# Side-chain changes in a nanobody designed against D-lactate dehydrogenase

The target is D-lactate dehydrogenase from Sphingobacteriaceae, and the sequence used may cover only one domain of the enzyme. The site is a surface of helices and adjoining loops that mixes hydrophobic and charged side chains.

Target sequence: MRAVAYSIRSFEKEPLAKANHKKHEITLISNELGIETAEYATGKEVVIISDKDKVTLDVIEKLAALGIKFITSRSLTLEHIDEKAAALHDIKLASISVSNADSATMDAKSFYSKIANDTIHNLDYWQNTKCNGDSCTISQDCESHIIAGEFQSRIDQNPA

Starting binder, a 121-residue nanobody (VHH): QVQLVETGGGSVQAGDSLTLSCAASERTLSDYDIGWYRQVPGKEREPVAALRPYYGITNYADSVEGRFTISRDNAKNTMYLRMSSLKPEDTAVYYCAALNPESGDGGYQYWGQGTQVTVSS

Predicted structure:
Amino acid sequence: MRAVAYSIRSFEKEPLAKANHKKHEITLISNELGIETAEYATGKEVVIISDKDKVTLDVIEKLAALGIKFITSRSLTLEHIDEKAAALHDIKLASISVSNADSATMDAKSFYSKIANDTIHNLDYWQNTKCNGDSCTISQDCESHIIAGEFQSRIDQNPA
Amino acid sequence: QVQLVETGGGSVQAGDSLTLSCAASERTLSDYDIGWYRQVPGKEREPVAALRPYYGITNYADSVEGRFTISRDNAKNTMYLRMSSLKPEDTAVYYCAALNPESGDGGYQYWGQGTQVTVSS
């Protein structure tokens, strides 16, 4: 998939590159996502953000106009994203699934690797489900952190 | 150079609560990872809790999840470990640690001297 990652810090670059294994075309930028920087998503399908990126209605509208279909956040929650606006524009949302009980990520290096792997897993999931031409359903393995996808389906009142 | 000093250790009974404090000599940058480790004599130092402020994520060892809480007060330049429902197995020397994630090697750079926690049955 073609993606742009906002708010990228230097310590995130190598873990993300290792997790990606050149599977997806990911542009890394240090800028925060906002109205003025949304244009960097031109030609992309996916936007990757952090919890520092406020994704308001007007940002969502600009991303939708650029053809963005997917937003994944390097965070446990999606409170910084206008989920109703995303649902209105058919933009799928995902978070990461790092739990407090995951002692394997207590080491900082292992933690950053886990964040990167979960991010790439969300891209892998969307790549595998977006293009089959039949009803694509979000897999249960991703559904614990793909809240807006299910919220969007309920709001759209899927045809019986 | 950051110096860390733990306080608040002591002897308590099983089921009690105790809060450890870790004062930093210089301001901790908002991007520093912080953690608590513990060591029983004759064993390797083990992680207990970590706070990743850039992501707003906390992690806990399985053995302490639901009982311990890591936190930070930036105004006081102080980190905390609140320990509740203490067990004899929690007896150890507790260390606070800090890491600038921009350092590039992923290891904690700064360590306190440790504070003893002893939990009697």
């Amino acid at each position: 998939m073609r993606a742009v990652a906002y708010s990228i810090r230097s310590f995130e670059k190598e873990p993300l590159a290792k997790a990606n294994h050149k599977k997806h075309e990911i542009t890394l930028i240090s800028n925060e996502l906002g109205i003025e920087t949304a244009e960097y998503a031109t030609g992309k399908e996916v936007v990757i953000i952090s919890d520092k990126d406020k994704v308001t209605l007007d940002v969502i509208e600009k991303l939708a106009a650029l053809g963005i279909k997917f937003i994944t956040s390097r965070s446990l929650t999606l409170e910084h994203i206008d989920e109703k606006a995303a649902a209105l524009h058919d933009i799928k949302l995902a978070s990461i699934s790092v739990s407090n009980a995951d002692s394997a990520t207590m080491d900082a290096k292992s933690f950053y690797s886990k964040i990167a792997n979960d991010t790439i897993h969300n891209l892998d999931y969307w790549q595998n489900t977006k293009c089959n031409g039949d009803s694509c359903t979000i897999s249960q393995d991703c559904e614990s952190h793909i809240i807006a996808g299910e919220f969007q389906s309920r709001i759209d009142q899927n045809p019986a | 150079q950051v110096q860390l000093v733990e306080t608040g250790g002591g002897s308590v009974q099983a089921g009690d609560s105790l809060t450890l404090s870790c004062a930093a000599s210089e301001r901790t940058l908002s991007d520093y990872d912080i953690g608590w480790y513990r060591q029983v004599p004759g064993k390797e130092r083990e992680p207990v809790a970590a706070l990743r402020p850039y992501y707003g994520i906390t992690n806990y060892a399985d053995s302490v999840e639901g009982r311990f809480t890591i936190s930070r007060d930036n105004a006081k330049n102080t980190m905390y470990l609140r320990m509740s429902s203490l067990k004899p197995e929690d007896t150890a020397v507790y260390y606070c640690a800090a890491l600038n994630p921009e350092s590039g090697d992923g290891g904690y750079q700064y360590w306190g001297q440790g504070t003893q926690v002893t939990v009697s049955s």

Residues are numbered sequentially along each chain, without an antibody numbering scheme. All structures and binding effects are computed and would need to be confirmed by experiment.

Initially, the binder's CDR2 lies against target residues including Phe11, Met106 and Phe111, with CDR1 and CDR3 alongside. Each trial modifies the best design so far, called the template, and is compared with it. Changed residues always belong to the binder.

## 1. Glu102 to Ile

Changing Glu102 to Ile in CDR3 weakens predicted binding. The glutamate forms a salt bridge with target Arg9, hydrogen bonds to Ser10 and rests against Phe11. Isoleucine can supply neither polar interaction, which may explain why the variant cannot be placed reliably on the target. Glu102 stays.

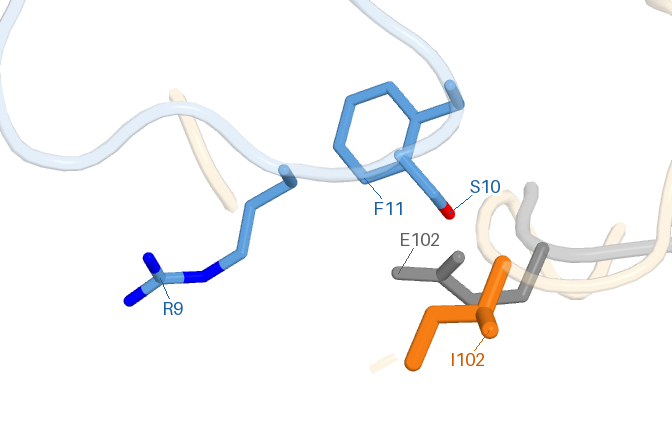
Glu102 to Ile beside target Arg9, Ser10 and Phe11, with the old side chain in gray, the new one in orange and target residues in blue. Only one of the repeated predictions is pictured each time, with dashes for its possible hydrogen bonds; the text follows the consensus of the predictions, so the two can differ.

## 2. Thr58 to Val

With Thr58 changed to Val in CDR2, predicted binding is essentially unchanged. Both similarly sized side chains only graze target Asn100, so the threonine hydroxyl appears to contribute little. The template keeps Thr58.

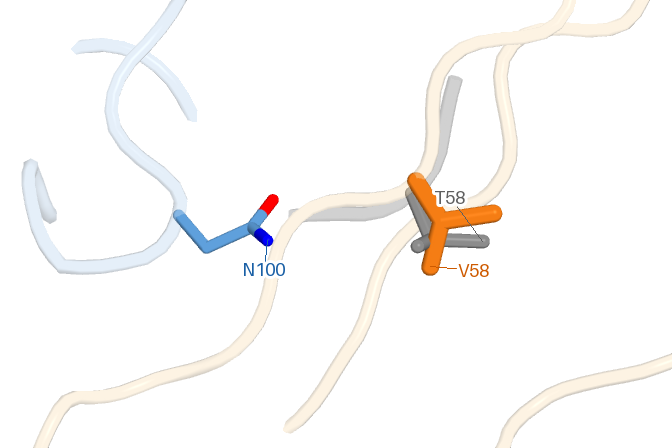
Thr58 to Val near target Asn100.

## 3. Tyr55 to Leu and Asn59 to Tyr

The variant combining Tyr55 to Leu and Asn59 to Tyr, both in CDR2, underperforms greatly in silico. Tyr55 sits among target Phe11, Glu12, Arg74, Phe111, Tyr112 and Ile115 and hydrogen bonds to Glu12, while Asn59 contacts Met106 and Phe111. The variant has no dependable binding geometry. Losing the ring at 55 or adding bulk at 59 could be responsible, and neither change is kept.

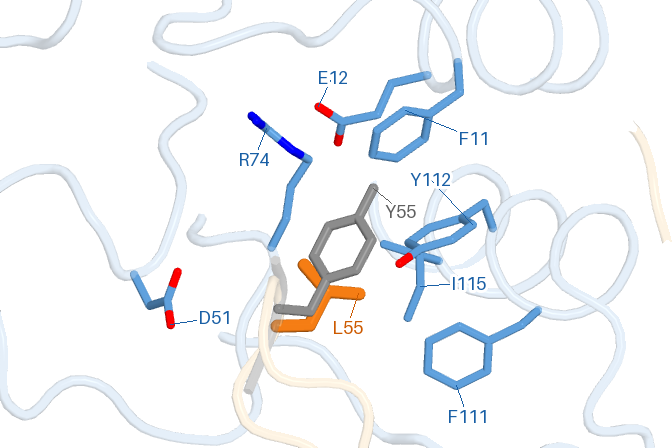
Tyr55 to Leu among target Phe11, Glu12, Phe111 and Tyr112.

## 4. Asp31 to Trp and Tyr55 to Thr

Changing Asp31 to Trp together with Tyr55 to Thr is expected to give a much weaker binder. Asp31, in CDR1, has no consistent target contact. Threonine has a hydroxyl but is probably too short to reach Glu12 or fill the tyrosine's space. The modelled complex is too uncertain to interpret, and the two effects cannot be separated. Both changes are discarded.

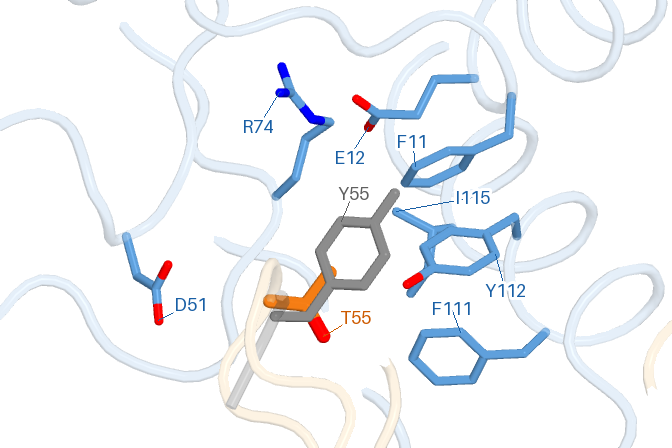
Tyr55 to Thr with target Glu12, Arg74, Phe111 and Ile115.

## 5. Tyr55 to Phe

Predicted binding is weaker when Tyr55 alone is changed to Phe. The ring still meets target Glu12, Arg74, Phe111, Tyr112 and Ile115, but the hydrogen bond to Glu12 and the contact with Phe11 disappear. Because only the hydroxyl is removed, that group seems to add to what the ring provides. Tyr55 is retained.

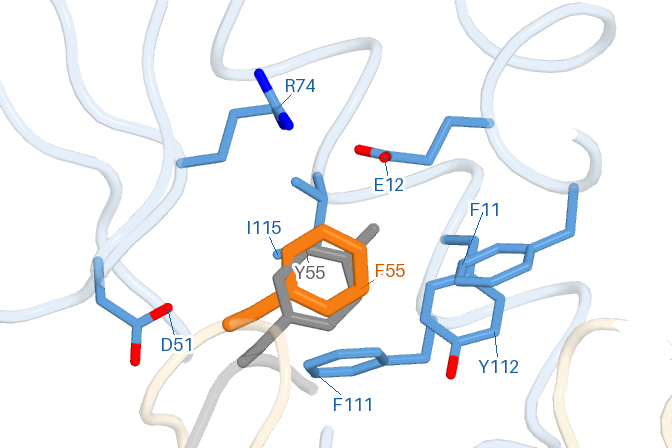
Tyr55 to Phe beside target Phe11, Glu12 and Tyr112.

## 6. Pro101 to Ile

The change of Pro101 to Ile in CDR3 outperforms the template in silico. Both residues lie against target Phe11 and Tyr112. Elsewhere, binder Asp33 and Tyr54 gain packing with Tyr112 and the Tyr55 backbone hydrogen bonds to target Asp51, although Glu102 loses its bond to Ser10. A branched hydrophobic side chain may fit these aromatic rings better, or removing proline may let the loop settle differently. This variant becomes the template.

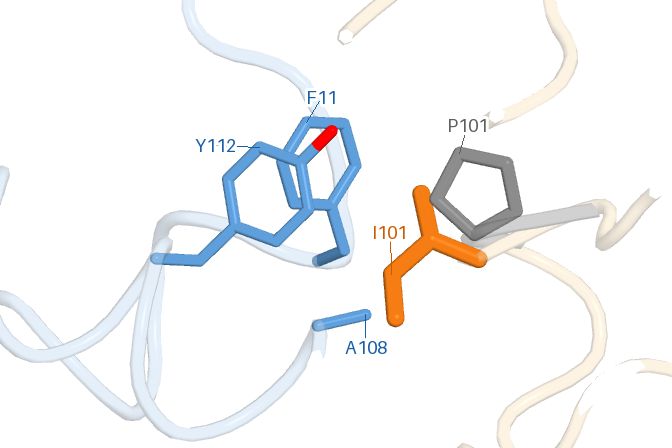
Pro101 to Ile near target Phe11, Ala108 and Tyr112.

## 7. Tyr55 to Ser

Changing Tyr55 to Ser makes predicted binding far weaker. The tyrosine hydrogen bonds to target Glu12 and fits against Arg74, Phe111, Tyr112 and Ile115, whereas the serine variant finds no well-defined position on the target. A hydroxyl without the ring that carries it is apparently insufficient. The template is unchanged.

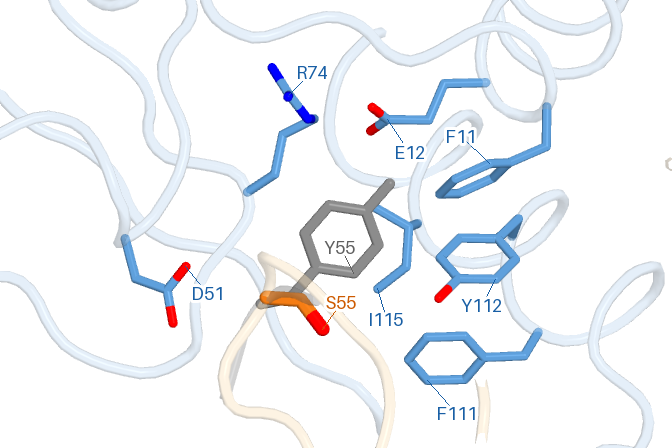
Tyr55 to Ser among target Glu12, Asp51, Phe111 and Tyr112.

## 8. Arg52 to Trp

With Arg52 changed to Trp in CDR2, the design is expected to be a stronger binder. Arginine hydrogen bonds to the backbone of target Thr105 and Met106 and touches Phe111. Tryptophan instead lies across Met106, Asp107, Ala108 and Phe111, suggesting that this largely nonpolar patch suits a broad ring.

Binder Tyr54 also gains a hydrogen bond to the backbone of target Ser7, contacts target Lys52 and bonds to it through its own backbone. The recently gained contacts with Tyr112 and Asp51 are lost. Trp52 is carried forward.

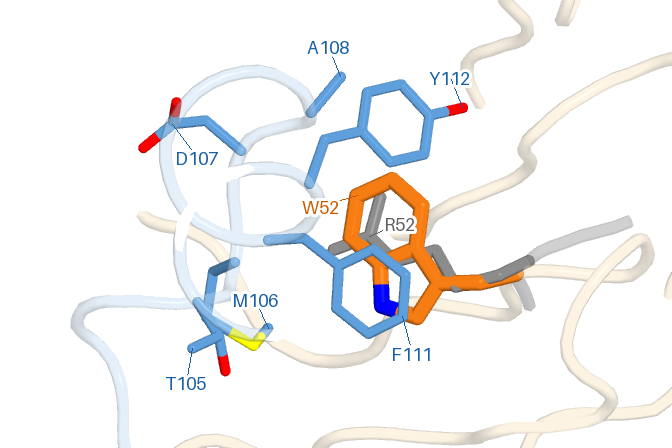
Arg52 to Trp against target Thr105, Met106, Ala108 and Phe111.

## 9. Leu99 to Arg

Predicted binding is stronger after changing Leu99 to Arg in CDR3. Leucine only brushes target Ala108, while arginine makes firm contact with it. No salt bridge appears, so the benefit may come from the longer reach of the side chain more than from its charge. Arg99 joins the template.

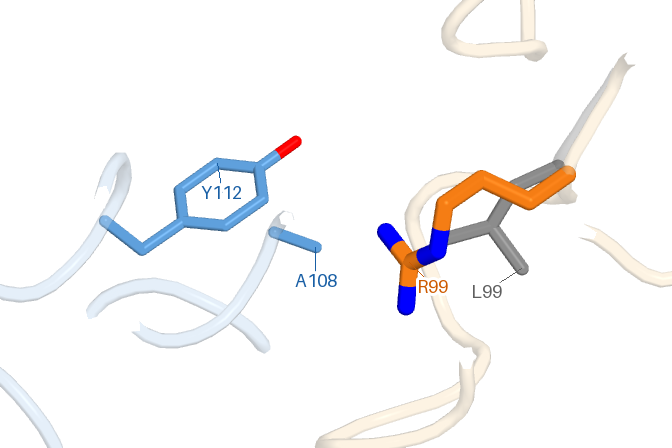
Leu99 to Arg near target Ala108 and Tyr112.

## 10. Tyr55 to Phe and Ile101 to Leu

Together, Tyr55 to Phe and Ile101 to Leu underperform by a wide margin in silico. Phe55 keeps the tyrosine's packing partners but cannot hydrogen bond to target Glu12, and Leu101 touches Phe11 just as isoleucine does. The missing hydroxyl probably contributes, as in trial 5, but the contacts do not show whether leucine adds to the loss. Neither change is adopted.

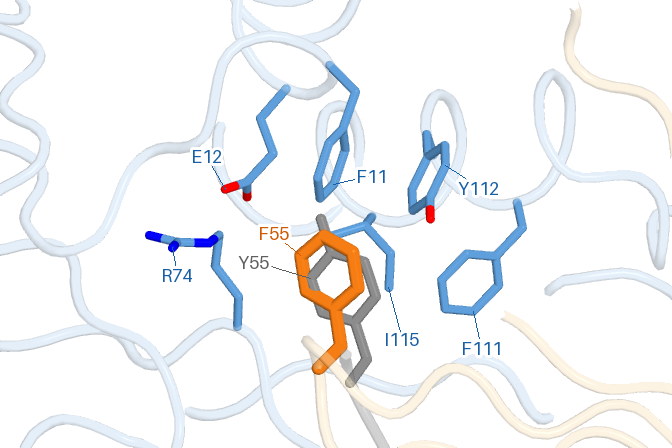
Tyr55 to Phe with target Phe11, Glu12, Arg74 and Phe111.

## 11. Trp52 to Glu

Changing Trp52 to Glu is expected to produce a far weaker binder. The indole covers target Met106, Asp107, Ala108 and Phe111, and no trustworthy complex emerges with glutamate in its place. The smaller, charged side chain probably covers this patch poorly and may be repelled by Asp107. Trp52 stays.

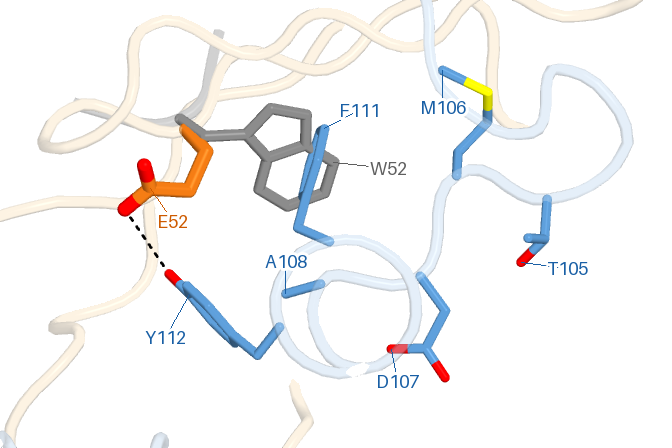
Trp52 to Glu beside target Met106, Asp107 and Phe111.

## 12. Trp52 to Arg

Reverting Trp52 to Arg greatly weakens predicted binding. Arginine regains its hydrogen bonds to the backbone of target Thr105 and Met106 and still touches Phe111, but loses the packing across Met106, Asp107 and Ala108. Binder Asp33 gains packing with target Tyr112, while Ile57 loses contact with Val98. As in trial 8, broad coverage appears to be worth more here than the hydrogen bonds, and the template keeps tryptophan.

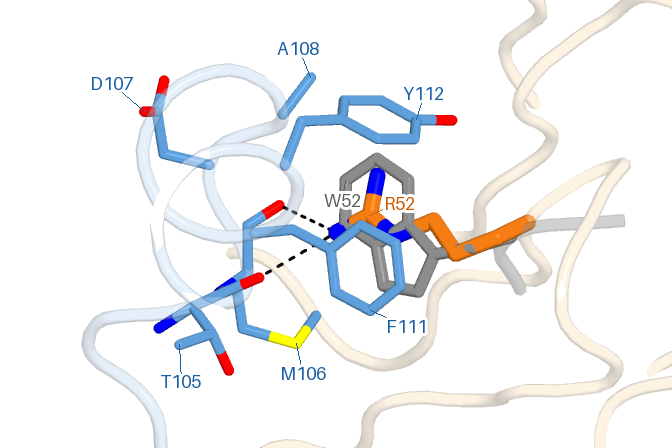
Trp52 to Arg near target Thr105, Met106, Ala108 and Phe111.

## 13. Asn59 to Met

When Asn59 is changed to Met, predicted binding is much weaker. In this template, asparagine only skims target Val98, Ser99, Asn100, Thr105, Met106 and Phe111. Methionine presses against target Asp102, Ser103 and Met106. Binder Ala50 also gains contact with Met106 and Tyr54 hydrogen bonds to Glu12, but Tyr55 loses Phe111. The longer side chain may shift CDR2 from its preferred position, so that added contacts bring no benefit. Asn59 remains.

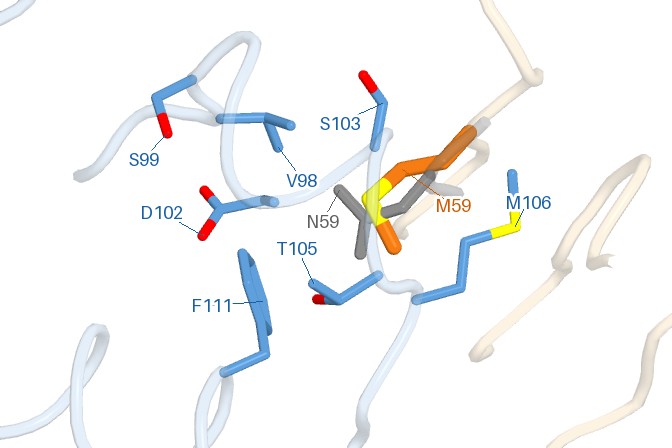
Asn59 to Met among target Asp102, Ser103, Met106 and Phe111.

## 14. Tyr55 to Asn

The change of Tyr55 to Asn underperforms heavily in silico. Tyrosine's close packing and its hydrogen bond to target Glu12 give way to glancing contacts with much the same neighbors. Binder Tyr54 also loses its backbone hydrogen bond to target Lys52, and Ile57 loses Val98. A short amide seems unable to fill this space or steady the surrounding loop. Tyr55 is kept.

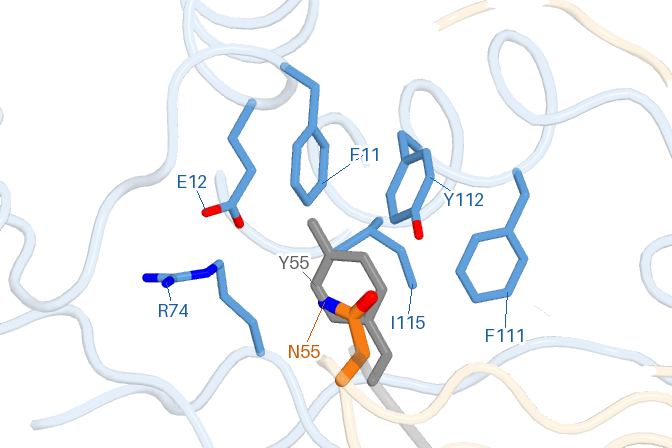
Tyr55 to Asn with target Glu12, Arg74, Phe111 and Tyr112.

## 15. Pro53 to Ala and Gly106 to Tyr

Combining Pro53 to Ala in CDR2 with Gly106 to Tyr in CDR3 is expected to give a stronger binder. Neither residue at 53 contacts the target consistently. Gly106 scarcely reaches target Ala108, whereas tyrosine lies along Ala108, Lys109 and Tyr112. Binder Glu102 gains contact with Phe11, and Tyr55 loses Phe11 and Arg74. The added aromatic surface is a plausible cause, but an effect of Ala53 on loop shape cannot be excluded. Both changes enter the template.

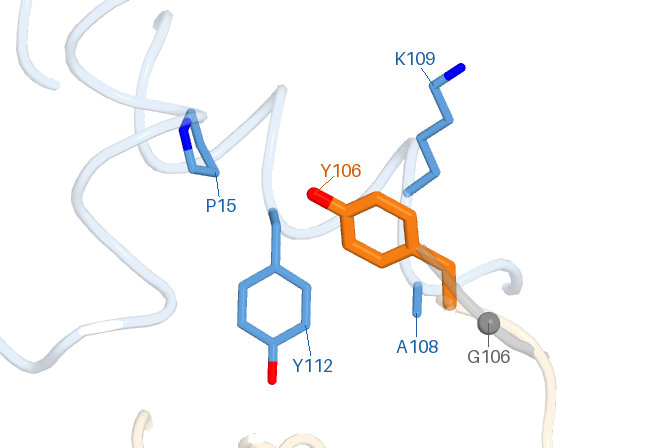
Gly106 to Tyr beside target Pro15, Ala108, Lys109 and Tyr112.

## 16. Asp33 to Glu and Tyr106 to Thr

Predicted binding is far weaker with Asp33 changed to Glu in CDR1 and Tyr106 changed to Thr. Glu33 preserves the hydrogen bond to target Tyr112, while Thr106 keeps Lys109 but loses Ala108 and Tyr112. Binder Tyr55 regains Phe11 and Tyr60 contacts target Asn100, without compensating. The lost ring may explain the result, although the longer acid at 33 could also contribute. Neither change is kept.

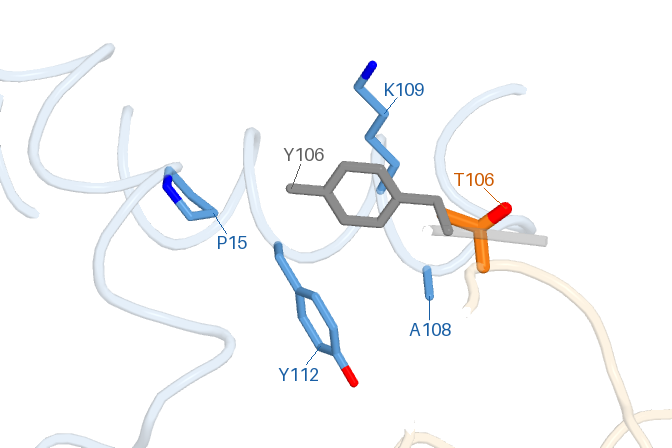
Tyr106 to Thr near target Ala108, Lys109 and Tyr112.

## Final design

The best design comes from trial 15 and carries Arg52 to Trp, Pro53 to Ala, Leu99 to Arg, Pro101 to Ile and Gly106 to Tyr. Its interface is modelled with confidence, and its predicted binding is far stronger than that of the starting nanobody.

Final sequence: QVQLVETGGGSVQAGDSLTLSCAASERTLSDYDIGWYRQVPGKEREPVAALWAYYGITNYADSVEGRFTISRDNAKNTMYLRMSSLKPEDTAVYYCAARNIESGDYGYQYWGQGTQVTVSS

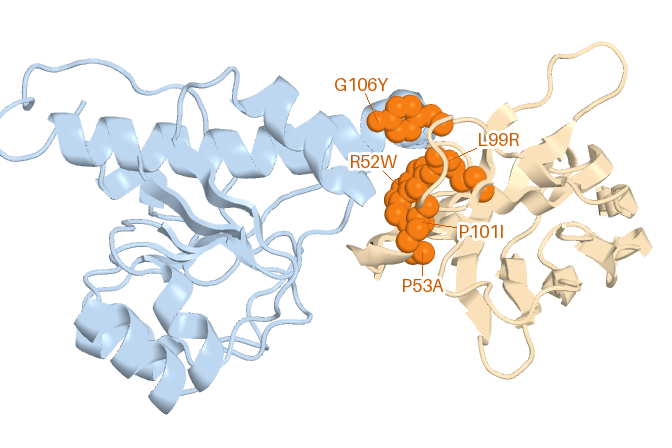
The final complex, with the target in pale blue, the binder in pale orange and side chains that differ from the start as orange spheres.

## What the predictions favor

The predictions favor large aromatic side chains in CDR2. Binder position 55 suits tyrosine, with its ring against target Phe111, Tyr112 and Ile115 and its hydroxyl at Glu12. Position 52 suits tryptophan, spanning target Met106 to Ala108 and Phe111.

In CDR3, they favor glutamate at 102 for target Arg9, isoleucine at 101 against Phe11 and the long arginine at 99 against Ala108. Tyrosine at 106 is also supported, though it is never tested alone. The binder's Asp33 and Asn59 hydrogen bond to target Tyr112 and Asn100, respectively, and its Pro47, Tyr54 and Ile57 supply further contacts whose importance is untested.

The predictions argue against removing either the ring or the hydroxyl at 55, placing a charged residue at 52, replacing the acid at 102 with a hydrophobic group, or lengthening residue 59 to methionine.